# Antibody Fv replacements against a TfoX N-terminal domain-containing protein

The target is a TfoX N-terminal domain-containing protein from a Chryseobacterium species, and the sequence used may be a single domain of it.

Target sequence: MMYNETLVNRIREALINEKDVVEKKMFQGLSFMVDDKLCIGVRNDEILCRIDHEQAELELEKEYCRPMIHGQRIAKGYIFVSEDGYHRNKDFQYYIDLCLDYNKIVQKAKKK

Starting Fv: VH: EVQLQESGAELMKPGASVKISCKATGYTSNAITIEWIKQRPGHSLEWIGEIKIKNSNTYYNEKVKGKVTFTADASSNTAYMQLSSLTSEDSAVYYCARGKGGFAYWGQGTTLTVSS VL: DIELTQSPATLSVTPGDSVSLSCRASQSIILELHWYQQKSHESPRLLIKYAIMLRSGIPSRFSGSGSGTDFTLSINSVETEDFGVYFCQQSQEKPWTFGGGTKLDIK

The site runs from L60 to I74 and from S82 to R88. It offers acidic side chains (E61, E63, E83, D84) and a stretch that mixes nonpolar residues (P67, I69, I74) with arginines (R66, R73). Heavy-chain residues carry H:, light-chain residues carry L:, and target residues have no prefix. Numbering is sequential along each chain rather than by an antibody scheme.

All structures and effects described here are computed, and none is measured. Each mutant is made from and compared with the reference, the best design so far, which is initially the starting Fv.

## L:W96Y

L:W96, in CDR-L3, has no steady contact with the target. Its replacement with tyrosine is predicted to be harmless. The smaller ring makes no lasting contact either, which probably explains the lack of effect. The reference stays.

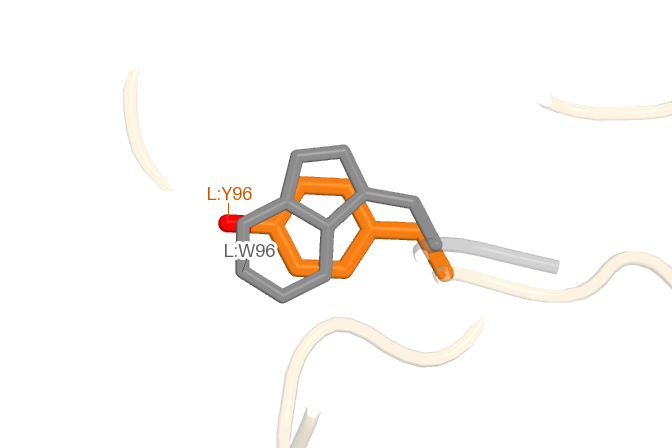
L:W96Y has no target residue near enough to draw; close-ups show the old side chain in gray, the new in orange and target residues in blue. These views use one predicted model apiece and draw its polar contacts as dashes; the text goes by what most predictions agree on, which may be fewer bonds.

## H:A31S/L:Y50R

H:A31 in CDR-H1 rests against E83 and H87, while L:Y50 in CDR-L2 lies across R66, P67 and I69. The pair is predicted to be very harmful and is dropped. The mutant has no reliably modelled pose. Trading an aromatic ring for a positive charge beside R66 is a plausible cause, but this mutant cannot separate the two replacements.

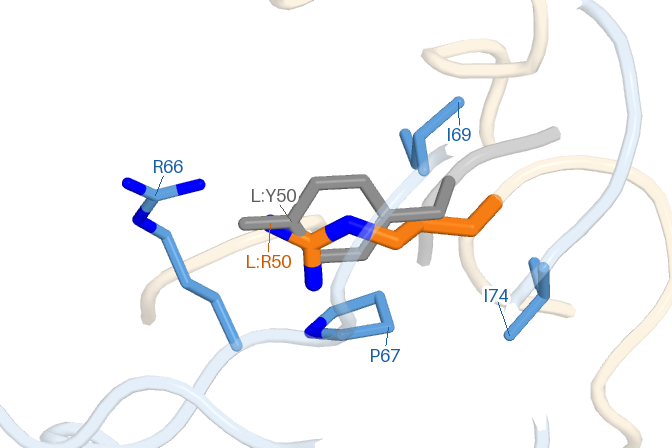
L:Y50R is shown with target R66, P67, I69 and I74.

## H:K54D

H:K54 in CDR-H2 forms a salt bridge with E83. Reversing its charge is predicted to be harmless, and the reference is unchanged. The aspartate sits near the like charge of E83 at no evident cost, so this bridge seems dispensable, perhaps because H:K52 also pairs with E83.

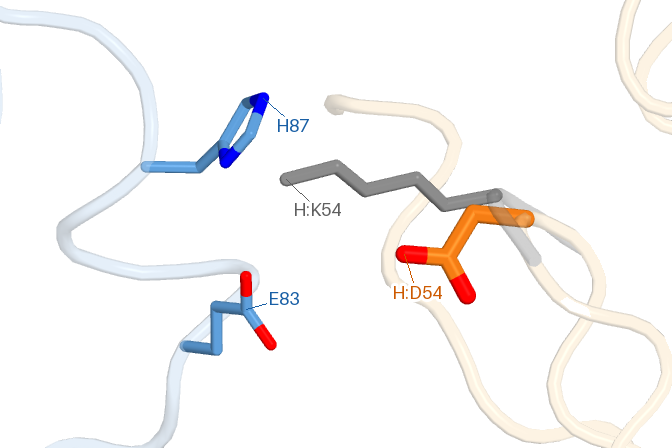
H:K54D is shown with target E83 and H87.

## H:A31Y

Here the small H:A31, against E83 and H87, becomes a tyrosine. The prediction is a harmless change, which is not carried forward. The ring touches the same residues, L:E32 gains contact with I69, and the H:K54 salt bridge disappears. The position apparently has room for bulk without rewarding it.

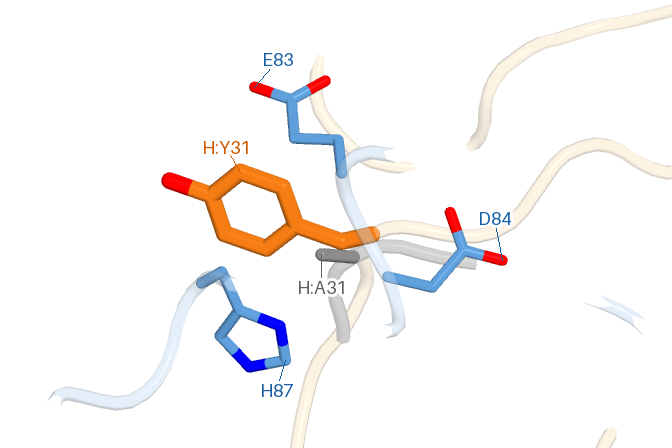
H:A31Y is shown with target E83, D84 and H87.

## L:L31P

L:L31 in CDR-L1 nestles against I69, Q72 and R73. Proline is predicted to be severely harmful and is rejected. No dependable pose emerges. Proline lacks the reach of leucine and constrains the backbone, either of which could spoil the fit.

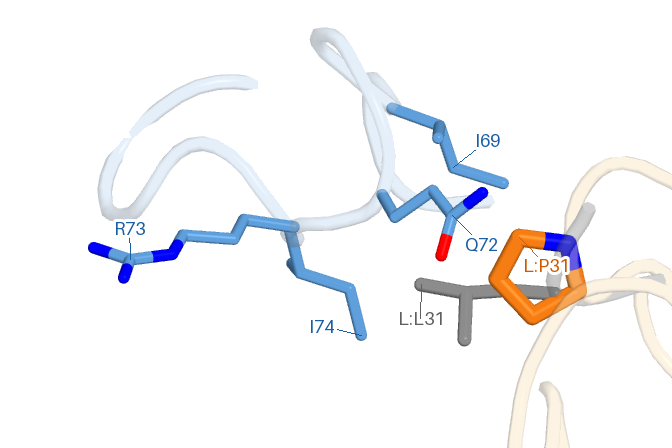
L:L31P, laid onto the reference pose, is shown with target I69, Q72, R73 and I74.

## H:A104V

H:A104 in CDR-H3 only grazes E63. Valine is predicted to be helpful, and this mutant becomes the reference. The branched side chain now sits against E63, and L:E32 picks up contact with I69. The extra methyl groups probably fill space beside the glutamate's aliphatic stem.

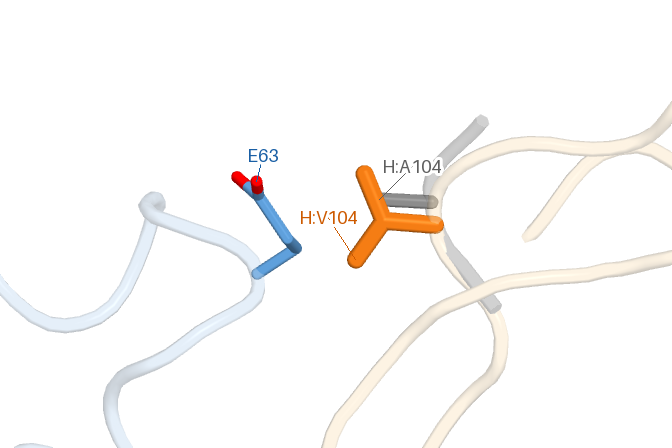
H:A104V is shown with target E63.

## L:Y50R

This replacement now comes alone, in a reference where L:Y50 covers P67 and I69. It is predicted to be strongly harmful and is discarded. Again the model cannot place the Fv with confidence, so L:Y50R could account for the earlier result with H:A31S. A flat ring likely suits this nonpolar patch better than a flexible cation near R66.

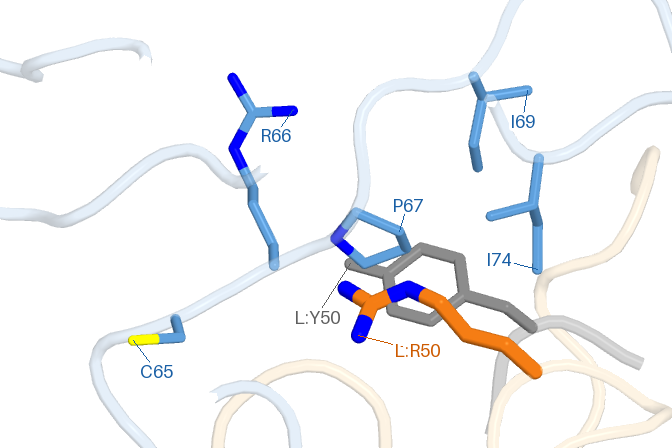
L:Y50R is shown with target C65, R66, P67, I69 and I74.

## L:I52S/L:S56R

Both positions are in CDR-L2: L:I52 touches I74, and L:S56 lies against E61 and hydrogen-bonds to it through its own backbone. Together the replacements are predicted to be harmless, leaving the reference in place. The serine loses steady contact with the target, while the arginine keeps the E61 interactions without adding a salt bridge. Neither original side chain looks essential, although opposing effects could cancel.

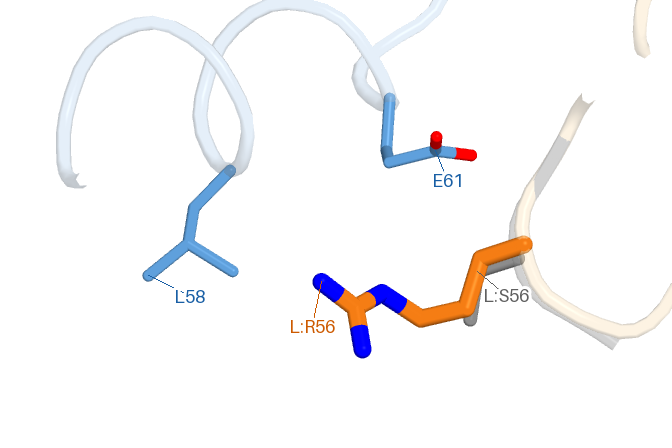
L:S56R is shown with target L58 and E61.

## L:L31Q

In the current reference, L:L31 contacts I69, Q72, R73 and I74. A very harmful effect is predicted for glutamine, which is not kept. The pose becomes uncertain. Since glutamine is similar in size and does not restrict the backbone as proline does, the leucine's nonpolar, branched shape is probably what matters.

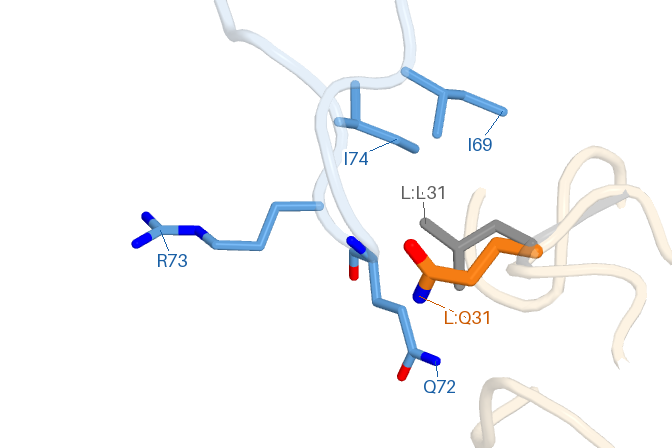
L:L31Q, laid onto the reference pose, is shown with target I69, Q72, R73 and I74.

## L:R55Q

L:R55 in CDR-L2 makes only glancing contact with E61. Glutamine here is predicted to be harmful, so the arginine stays. The new residue brushes E61 just as lightly, and neighboring L:S56 no longer rests against it. These small changes do not fully explain the result; weaker long-range attraction to the acidic surface is one possibility.

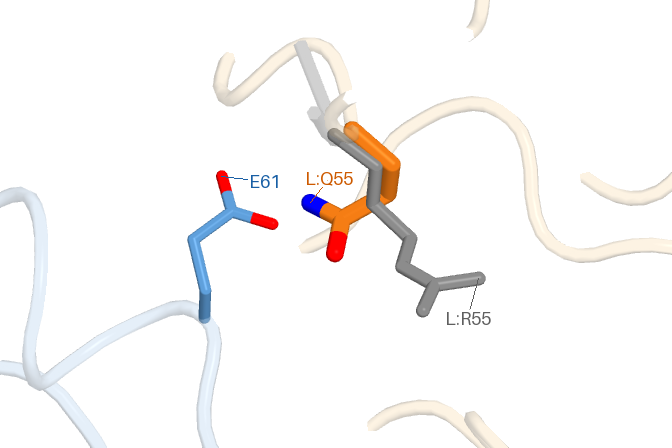
L:R55Q is shown with target E61.

## H:K52L/H:G99M

H:K52 in CDR-H2 forms a salt bridge with E83, and H:G99 in CDR-H3 just brushes E63. This mutant is predicted to be highly harmful and is set aside. It yields no trustworthy pose. The lost charge pair or crowding where the glycine sat could be responsible, and neither replacement is tested alone.

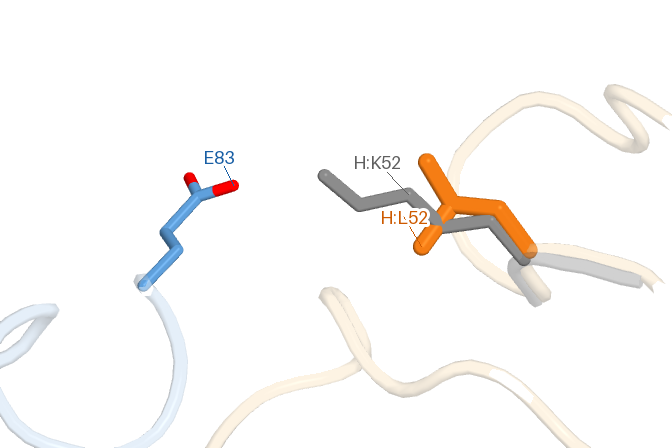
H:K52L, laid onto the reference pose, is shown with target E83.

## H:K52R/H:R98Q

H:K52 pairs with E83, while H:R98 in CDR-H3 leans on E63 and forms a salt bridge with D84. The combination is predicted to be harmless, and the reference holds. Arginine at H:52 preserves the E83 bridge. The glutamine loses the D84 bridge and hardly reaches E63, and H:Y27 loses its hydrogen bond to E63. The H:R98 charge thus appears dispensable, at least alongside H:K52R.

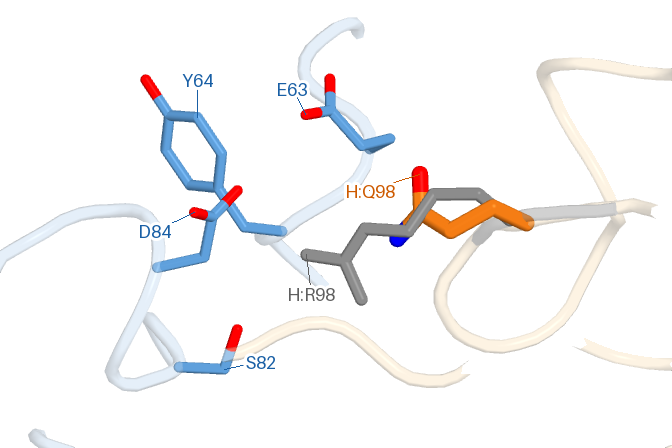
H:R98Q is shown with target E63, Y64, S82 and D84.

## H:I32T/H:K100V

H:I32 in CDR-H1 sits against D84. H:K100 in CDR-H3 touches Y64 and shares a backbone-to-backbone hydrogen bond with E63. The two replacements are predicted to be helpful, and both enter the reference.

The threonine hydrogen-bonds to D84, as H:S29 now does, while H:Y27 gives up its bond to E63. The valine keeps the backbone bond and contacts C65 as well as Y64. A hydroxyl probably suits the carboxylate better than a hydrocarbon does, and valine may fit more snugly than lysine, but their shares of the gain are unknown.

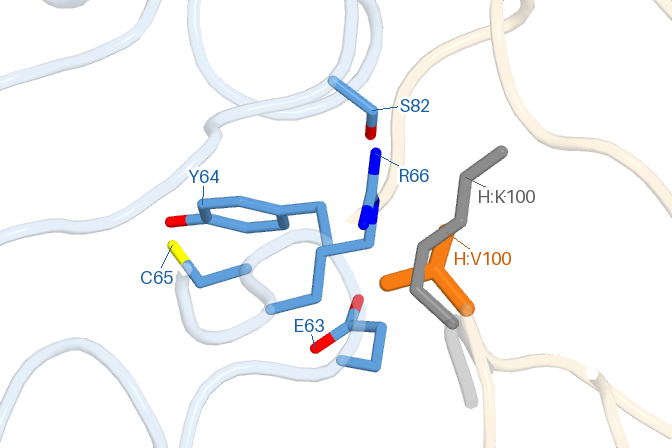
H:K100V is shown with target E63, Y64, C65, R66 and S82.

## L:S56N

L:S56 still meets E61 through a backbone hydrogen bond and close contact. Asparagine is predicted to be harmless and is not adopted. Both interactions persist, and H:A31 and H:K54 gain contact with H87. As with arginine, the tolerance likely reflects a bond made by the main chain.

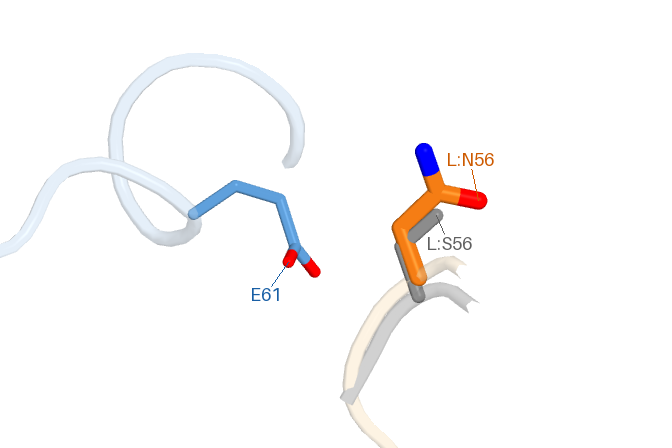
L:S56N is shown with target E61.

## L:L31R/L:E32Q

In CDR-L1, L:L31 lies against I69, Q72 and R73, and L:E32 also touches I69. The predicted effect is very harmful, so the reference stands. The arginine hydrogen-bonds to the Q72 backbone and touches I74, but leaves I69, which the glutamine scarcely reaches. H:S29 and H:T32 also lose their bonds to D84. Poorer cover of I69 would fit the other L:L31 results, though L:E32Q may contribute.

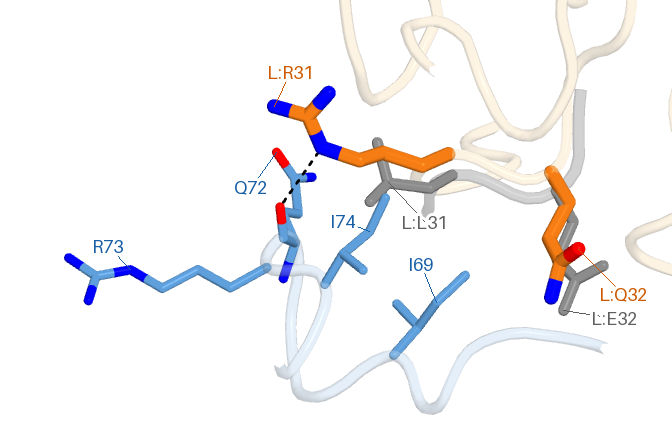
L:L31R/L:E32Q is shown with target I69, Q72, R73 and I74.

## H:V100D/H:Y105R

In CDR-H3, H:V100 contacts Y64 and C65 and bonds to the E63 backbone, while H:Y105 rests on E63. This pair is predicted to be harmful and is not retained.

The aspartate keeps the backbone bond and Y64 contact and forms a salt bridge with R66, but it leaves C65 and approaches the negative E46. The arginine forms a salt bridge with E63, H:Y27 regains its bond to E63, and H:A31 touches D84. Repulsion and the cost of stripping water from the new charges may outweigh these gains; neither replacement can be singled out.

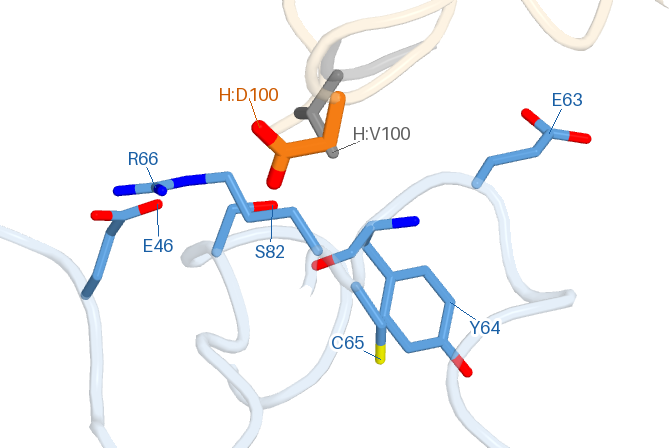
H:V100D is shown with target E46, E63, Y64, C65, R66 and S82.

## Resulting design

The best design overall is H:I32T/H:K100V/H:A104V. Its interface is modelled with confidence and is predicted to be far better than that of the starting Fv.

Final Fv: VH: EVQLQESGAELMKPGASVKISCKATGYTSNATTIEWIKQRPGHSLEWIGEIKIKNSNTYYNEKVKGKVTFTADASSNTAYMQLSSLTSEDSAVYYCARGVGGFVYWGQGTTLTVSS VL: DIELTQSPATLSVTPGDSVSLSCRASQSIILELHWYQQKSHESPRLLIKYAIMLRSGIPSRFSGSGSGTDFTLSINSVETEDFGVYFCQQSQEKPWTFGGGTKLDIK

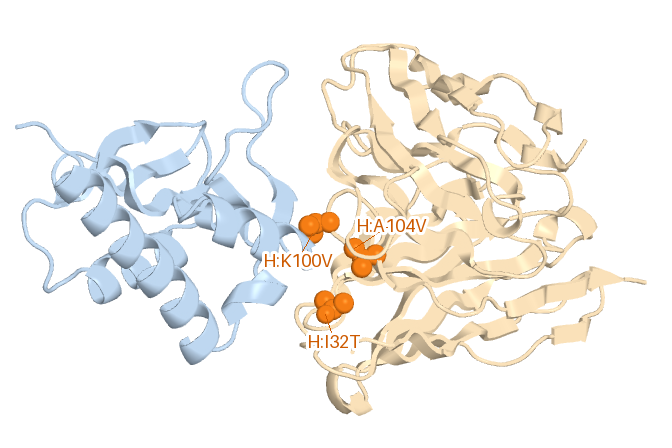
The final complex has the target in pale blue and the Fv in pale orange, with side chains that differ from the start as orange spheres.

## What the target wants

The predictions favor leucine at L:31 and tyrosine at L:50, covering the patch around P67 and I69. Near E63 to C65, they favor compact nonpolar side chains: valine at H:104 and, in combination with H:I32T, at H:100. That threonine offers D84 a hydroxyl. Arginine is preferred over glutamine at L:55, and a positive residue at H:52 is the cautious choice opposite E83. There is more latitude at H:31, H:54, L:56 and L:96.

The predictions argue against proline or polar residues at L:31, arginine at L:50, and the pairs H:K52L/H:G99M and H:V100D/H:Y105R. Despite the site's many charges, added salt bridges do not guarantee a better predicted interface, and close nonpolar fit appears to matter more.